The target is a GH25 family lysozyme from Limosilactobacillus, possibly a single domain of it.

Target sequence: MALYFTDVFSGSADWIVTDPHAQGTIVKVSQGTGYVNPKYEYQYSLAKTNGRLLGLYHYAGGNDPVAEATYFLNHIQEKIGEAVLAIDWEQYQNAAWGNTNWVRKFVDEVHRQTNV

Starting nanobody, numbered sequentially along its chain: DVQLVESGGGSVQAGGSLRLSCAASGKTSLLMAMGWFRQAPGKEREGVAAGRTFSGATYYADSVKGRFTVSLDNAENTVYLQMNSLKPEDTALYYCAATYVYSRNYLNERLYLYWGQGTQVTVSS

Here is the predicted structure of the unmutated complex.
């Protein structure tokens, strides 16, 4: 059975989180080493209250991958273990685009810090 | 790293069925997707089918919809491709692939970090 997931960032409407047809929601937390989605805590709480399967994502900026992983994890400590952790890897605003080793290093550091 | 081992390839007549398997080992806990790609002689490699590990969402090339089914066994870190109603144009080397990357469509090979060595599927008239 396939589960329908929505994803949300600071520009997303609330109904995306509360849509009863979705089974899960993945919320943007951070990007690079200097940006946090100002609605992240609200969107995560709303998804959780609506009984959704939970996810949290970081958008790759292409800075040092260990620094980006640390930045991401510092904002979500109490949610580790309750949400799927994801890395959004796209060309836009991503200085490491095309360097897949960056992704491996980011993921290795997330694993090292969280044991997930 | 992740190691991928494909099996199940072979030769069949048109209209037949085959089931491919791919087992992943290593650092598999954060994998987001596993999928199947194929390359026929003289053609570019193309996405066939993929599945998302945490949601069970599946993705299919138009040319295989209704004939092929991808499934994942997360407990075994194994992806399967059930291929029914096979046609000669399905003849290709089939590769298993895996990625940590989150995406809304997993048929783009540029998203994949790990690749198997491929298993041959040959469909004769």
């Amino acid at each position: 059975m396939a589960l329908y997931f929505t994803d949300v960032f600071s520009g997303s409407a609330d109904w995306i989180v509360t849509d009863p047809h979705a089974q899960g929601t993945i919320v943007k937390v951070s990007q690079g080493t200097g940006y946090v989605n100002p609605k992240y805590e609200y969107q995560y709480s709303l998804a959780k209250t609506n009984g959704r399967l939970l996810g949290l994502y970081h958008y790759a900026g292409g800075n040092d991958p260990v620094a980006e992983a640390t930045y991401f994890l510092n904002h979500i400590q109490e949610k580790i273990g309750e949400a799927v952790l994801a890395i959004d890897w796209e060309q836009y605003q991503n200085a490491a685009w095309g360097n897949t080793n960056w992704v491996r290093k980011f993921v290795d550091e997330v694993h090292r810090q969280t044991n997930v | 790293d992740v190691q991928l081992v494909e099996s199940g390839g072979g030769s069949v007549q048109a209209g037949g069925s085959l089931r491919l398997s791919c087992a992943a080992s290593g650092k598999t806990s954060l994998l987001m997707a596993m999928g199947w790609f194929r390359q026929a002689p003289g053609k570019e490699r193309e996405g066939v089918a993929a599945g998302r590990t945490f949601s069970g969402a599946t993705y299919y090339a138009d040319s295989v919809k209704g004939r092929f089914t991808v499934s994942l066994d997360n407990a075994e870190n194994t992806v399967y491709l059930q291929m029914n109603s096979l046609k000669p144009e399905d003849t290709a080397l089939y590769y298993c692939a895996a990625t940590y990357v989150y995406s809304r469509n997993y048929l783009n090979e540029r998203l994949y970090l790990y690749w198997g060595q491929g298993t041959q599927v040959t469909v004769s008239s």

All structures and binding effects described here are computed, and none has been measured.

In round 1, is the binder edit M32F harmful or helpful? Neither, apparently: predicted binding is about the same as for the starting design. M32, in CDR1, only grazes the target's strand residues V84, L85 and A86. The larger phenylalanine rests against V84 and A86, a reasonable match of nonpolar groups, but the closer contact brings no clear benefit. The starting design is kept.

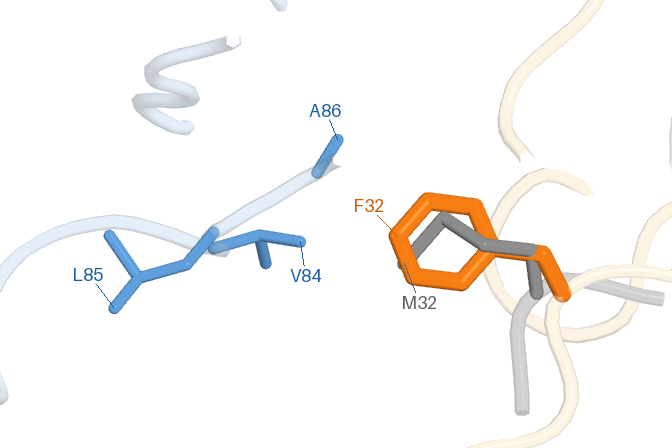
M32F beside the target's V84, L85 and A86, with the old side chain in gray, the new one in orange and target residues in blue. Each close-up shows one of several predicted models, with close polar atoms joined by dashes; the text goes by what most predictions agree on, which may be fewer bonds.

Would the F54L variant of round 2 bind better or worse than the starting design? Far worse, by prediction. F54, in CDR2, lies against a hydrophobic patch formed by the target's F5, I26 and V84. Leucine still reaches F5 and V84 but loses I26. Since both side chains are nonpolar, the patch probably favors the size and flat face of an aromatic ring. F54 stays.

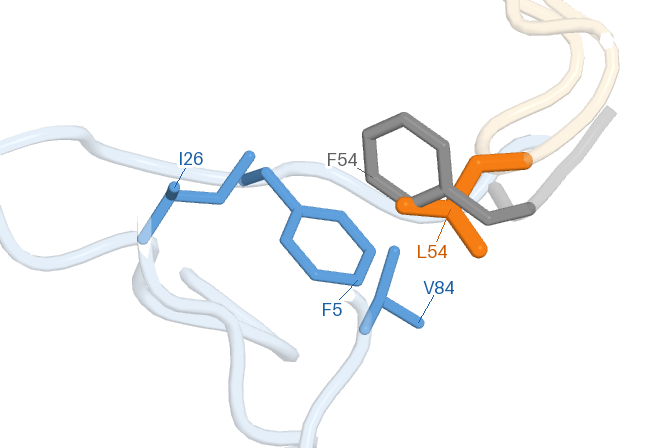
F54L with the target's F5, I26 and V84.

In round 3, is the L30R variant an upgrade or a downgrade? An upgrade in predicted binding. L30, in CDR1, touches the target's helix residues V107 and H111 and its loop residue V116. Arginine keeps V107 and H111 while giving up the nonpolar contact with V116. Those contacts alone do not explain the gain. Arginine's long stem can stand in for leucine, however, and its positive tip may suit a helix that also carries the acidic D108. L30R is carried forward in the best design so far.

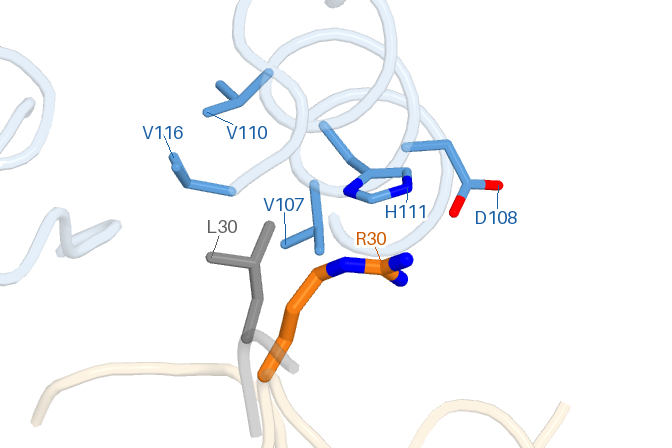
L30R with the target's V107, D108, V110, H111 and V116.

Consider Y100F in round 4. Does it raise, lower or preserve binding? It is predicted to lower it sharply. The edit removes only a hydroxyl from this CDR3 residue, and either ring leans on the target's V107. Nearby, the binder's Y102 loses contact with the target's A86, which could reflect a small shift of the loop. No hydrogen bond to the target is seen for the missing hydroxyl, so the size of the drop is largely unexplained. Y100 stays.

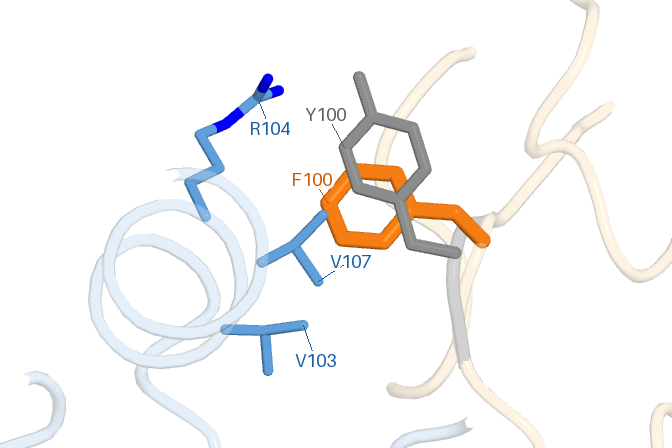
Y100F with the target's V103, R104 and V107.

Is the binder, now carrying R30, improved by M32F in round 5? It appears not; predicted binding worsens greatly. Methionine sits against the target's A86 in this design, whereas the phenylalanine variant cannot be placed on the target with confidence, leaving no contacts to interpret. The same edit was neutral in round 1. Perhaps R30 seats CDR1 in a way that leaves less room for a rigid ring. An edit tolerated in one design need not be tolerated in the next, and M32 is retained.

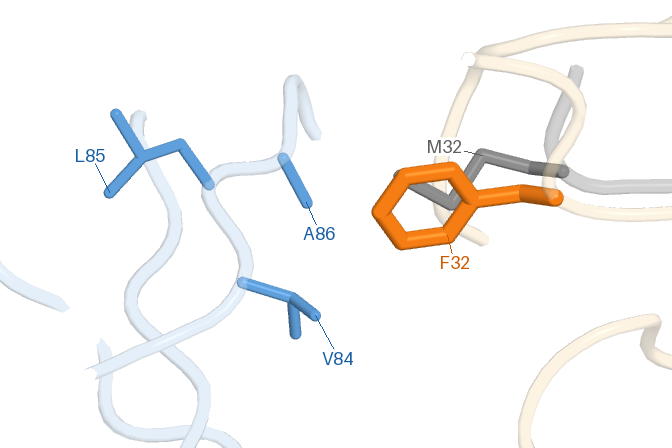
M32F with the target's V84, L85 and A86.

In round 6, is Y114T harmful or helpful? Very harmful, according to the prediction. The binder's Y114, in CDR3, lies along the target's R104 and hydrogen-bonds to it. Threonine also has a hydroxyl, but it is much shorter and hardly reaches that arginine. The binder's F54 loses its contact with the target's I26 as well. Tyrosine probably fits because it offers arginine both a broad ring and a polar partner at the required distance. The edit is dropped.

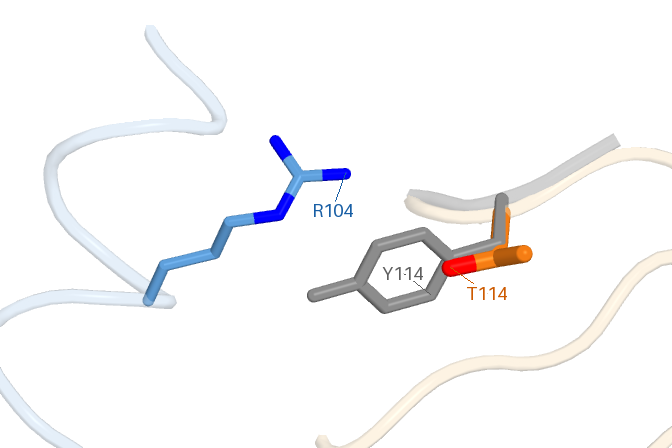
Y114T with the target's R104.

Would the R110K variant of round 7 bind better or worse than the best design so far? Better, as modelled. Both arginine and lysine at this CDR3 position rest against W97, in a target loop. Either can lay a hydrocarbon stem and a positive charge near a tryptophan ring. The slimmer lysine may fit more easily, though the contacts show no difference that accounts for the gain. R110K joins L30R in the best design so far.

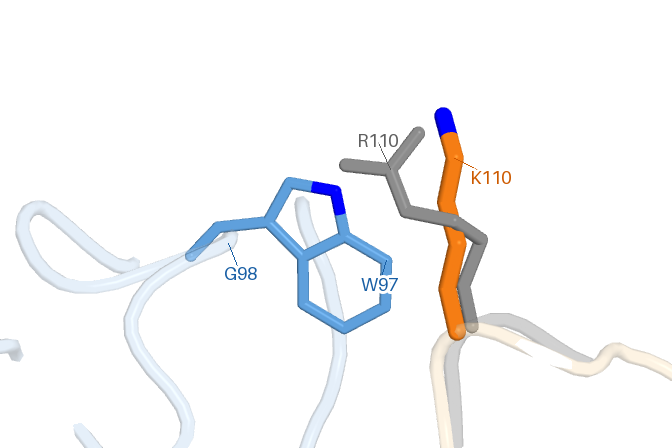
R110K with the target's W97 and G98.

With K110 in place, is Y100F an upgrade or a downgrade in round 8? A large downgrade in predicted binding. The ring again keeps its contact with the target's V107, and new contacts form elsewhere. The binder's Y102 makes a backbone hydrogen bond with the target's W89, the binder's R104 hydrogen-bonds to the target's Y57, and the binder's L111 meets the target's W97. Added contacts evidently do not guarantee a better design. Two poor results suggest that the hydroxyl matters, perhaps for the shape of CDR3, so Y100 is kept.

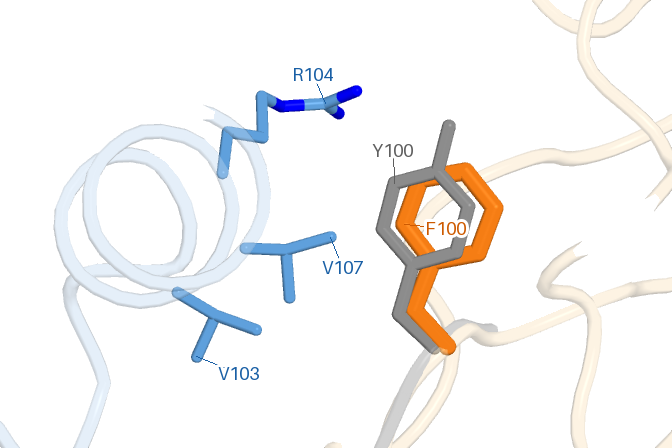
Y100F with the target's V103, R104 and V107.

Consider S55T in round 9. Does it raise, lower or preserve binding? It preserves it, by prediction. S55, in CDR2, forms a backbone-to-backbone hydrogen bond with the target's strand residue L3 and touches its F5. Threonine keeps both and adds some nonpolar contact with L3. A bond between backbones needs no particular side chain, which may be why the extra methyl group matters so little. The best design so far is unchanged.

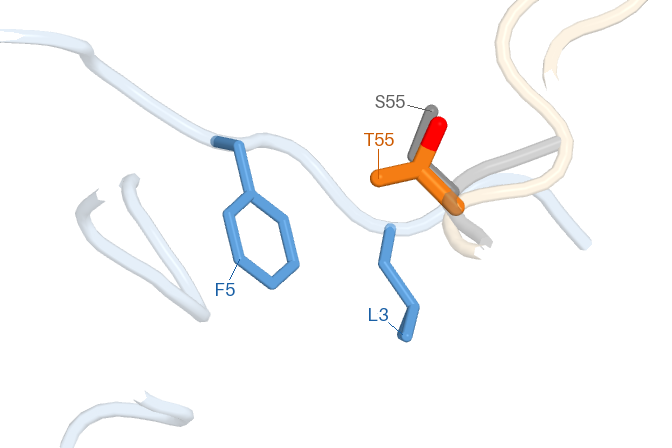
S55T with the target's L3 and F5.

Is the binder improved by R30M in round 10? It appears not; predicted binding worsens. In the best design so far, R30 lies against the target's V107 and H111 and hydrogen-bonds to the backbone of V116. Methionine makes nonpolar contacts with V107, V110 and V116 but loses H111 and the hydrogen bond. Elsewhere, the binder's L111 gains the target's W97, while its L113 loses the target's T100. A long, flexible side chain seems insufficient here without a polar or charged tip. R30 stays.

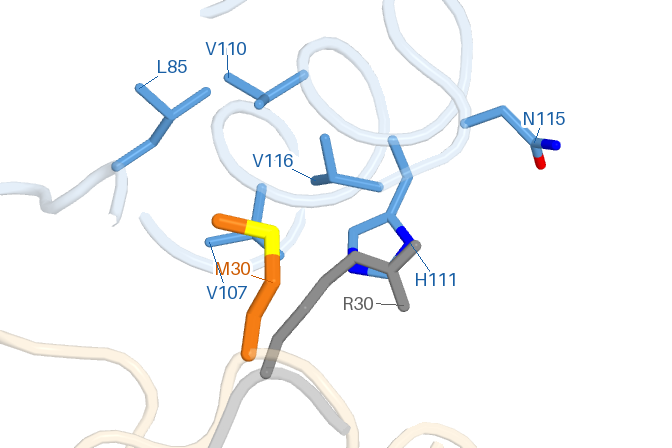
R30M with the target's L85, V107, V110, H111, N115 and V116.

In round 11, is Y102D harmful or helpful? Severely harmful, the prediction suggests. Y102, in CDR3, hydrogen-bonds to the target's D7, nestles against D7, I26 and A86, and pairs its backbone with that of I87. The aspartate variant yields no reliable model of the complex, so the reason must be inferred. The edit removes the ring that covers these strand residues, and it would put a negative charge near the target's acidic D7 and D88. Y102 is retained.

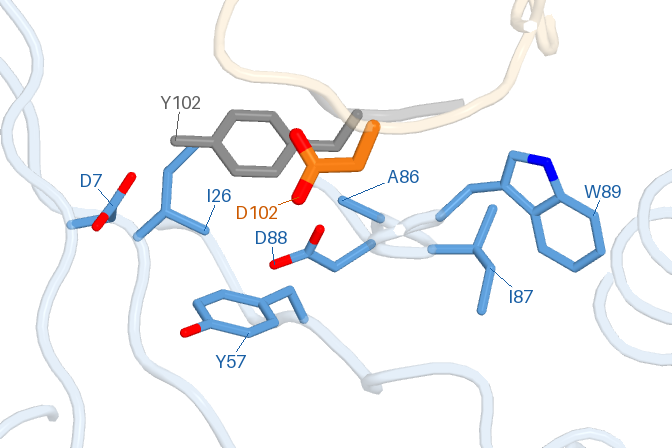
Y102D laid onto the earlier design's pose, with the target's D7, I26, Y57, A86, I87, D88 and W89.

Would the L113I variant of round 12 bind better or worse than the best design so far? Neither; it is predicted to bind about equally well. L113, in CDR3, contacts the target's helix at T100, V103 and R104, and its backbone hydrogen-bonds to that arginine. Isoleucine keeps only the contact with V103. Since the losses cost so little, a similarly sized nonpolar group near V103 may be all that is needed. The edit is not adopted.

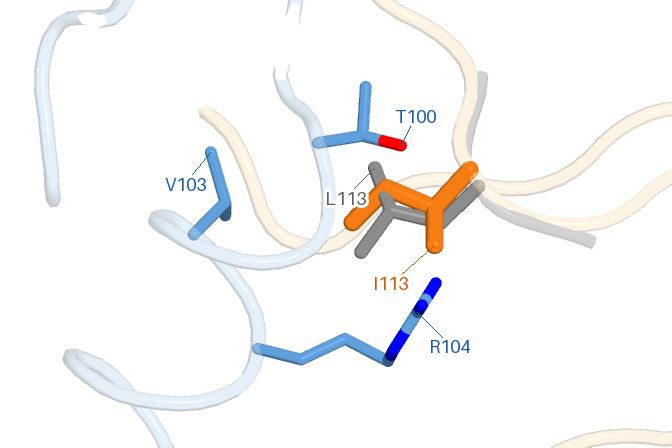
L113I with the target's T100, V103 and R104.

In round 13, is the S55D variant an upgrade or a downgrade? The computation makes it an upgrade. Like serine, aspartate keeps the backbone hydrogen bond with the target's L3 and the contact with its F5. Elsewhere, the binder's R104 gains a hydrogen bond to the target's Y57, and the binder's F54 loses the target's I26. The new carboxylate has no evident partner, so the gain may be indirect, perhaps through a small change in how the binder sits. S55D joins L30R and R110K in the best design so far.

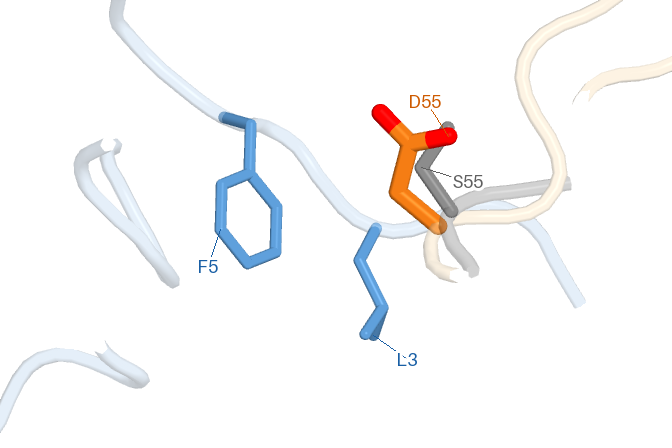
S55D with the target's L3 and F5.

Consider L113I in round 14, now alongside D55. Does it raise, lower or preserve binding? Predicted binding is preserved. Leucine here touches the target's T100 and V103, and isoleucine reaches these and the target's R104. The binder's F54 regains the target's I26, while the binder's R104 loses its bond to the target's Y57. Isoleucine shed contacts with the helix in round 12 and extends them here, with the same outcome, so the exact branching seems unimportant. L113 remains.

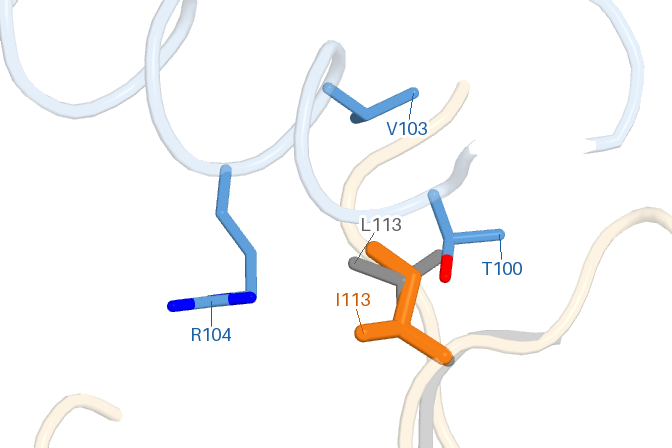
L113I with the target's T100, V103 and R104.

Is the binder improved by R30L in round 15? It appears not; predicted binding declines. R30 now forms a salt bridge with the target's D108 and a hydrogen bond with H111, besides lying against V107 and H111. Leucine keeps only the nonpolar contacts. The binder's F54 and D55 gain contact with the target's I26 and L3, respectively, and the binder's R104 loses its bond to the target's Y57. Together with rounds 3 and 10, this suggests that arginine's polar tip is the advantage, although its partner varies between models. R30 is kept.

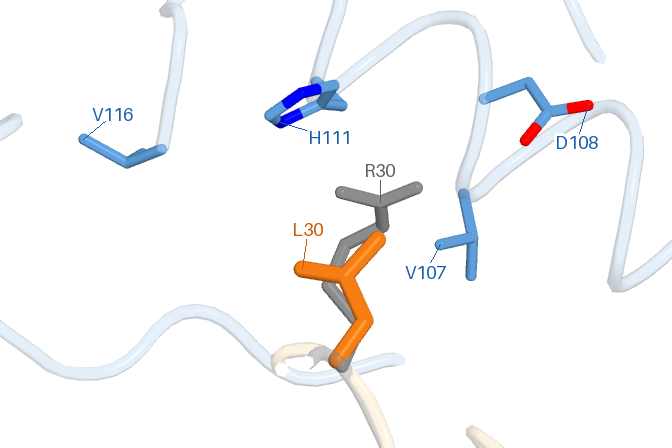
R30L with the target's V107, D108, H111 and V116.

The best design overall comes from round 13 and carries L30R, S55D and R110K. It is predicted to bind far better than the starting nanobody, with a confidently modelled interface.

Final sequence: DVQLVESGGGSVQAGGSLRLSCAASGKTSRLMAMGWFRQAPGKEREGVAAGRTFDGATYYADSVKGRFTVSLDNAENTVYLQMNSLKPEDTALYYCAATYVYSRNYLNEKLYLYWGQGTQVTVSS

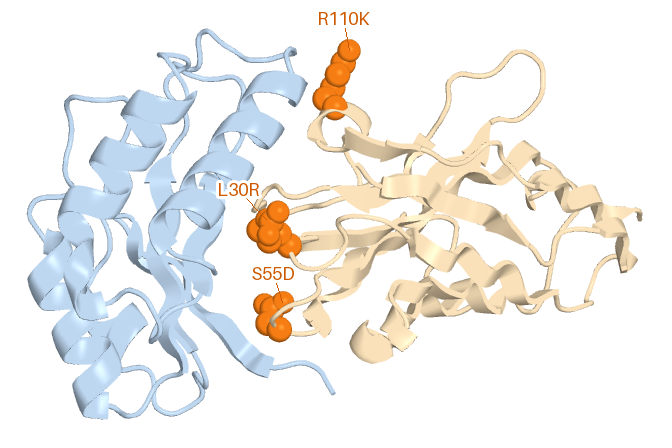
The whole final complex, with the target in pale blue, the binder in pale orange and the side chains that differ from the start as orange spheres.

Against the target's strands, the predictions favor aromatic side chains: the binder's F54 on the target's F5, and Y102 across I26 and A86 with a hydrogen bond to D7. They prefer aspartate to serine at binder position 55, where the backbone pairs with the target's L3, and methionine is the safer choice at position 32. The binder's R104 forms salt bridges with the target's D7, D88 and E90, and its V101 meets the target's W89 and V103, though neither position was varied.

Along the target's helix, the predictions favor arginine at binder position 30, with a nonpolar stem for V107 and a charged tip for D108 and H111. They also favor tyrosine at binder positions 100 and 114, although Y114 is not among the main contacts in the final model. Leucine and isoleucine serve equally at 113, and lysine is preferred to arginine at 110, beside the target's W97. The changes to avoid, on these predictions, are shrinking the binder's aromatics at 54, 102 or 114, placing an acid at 102, removing the hydroxyl at 100, making position 30 purely nonpolar, and putting phenylalanine at 32 alongside R30.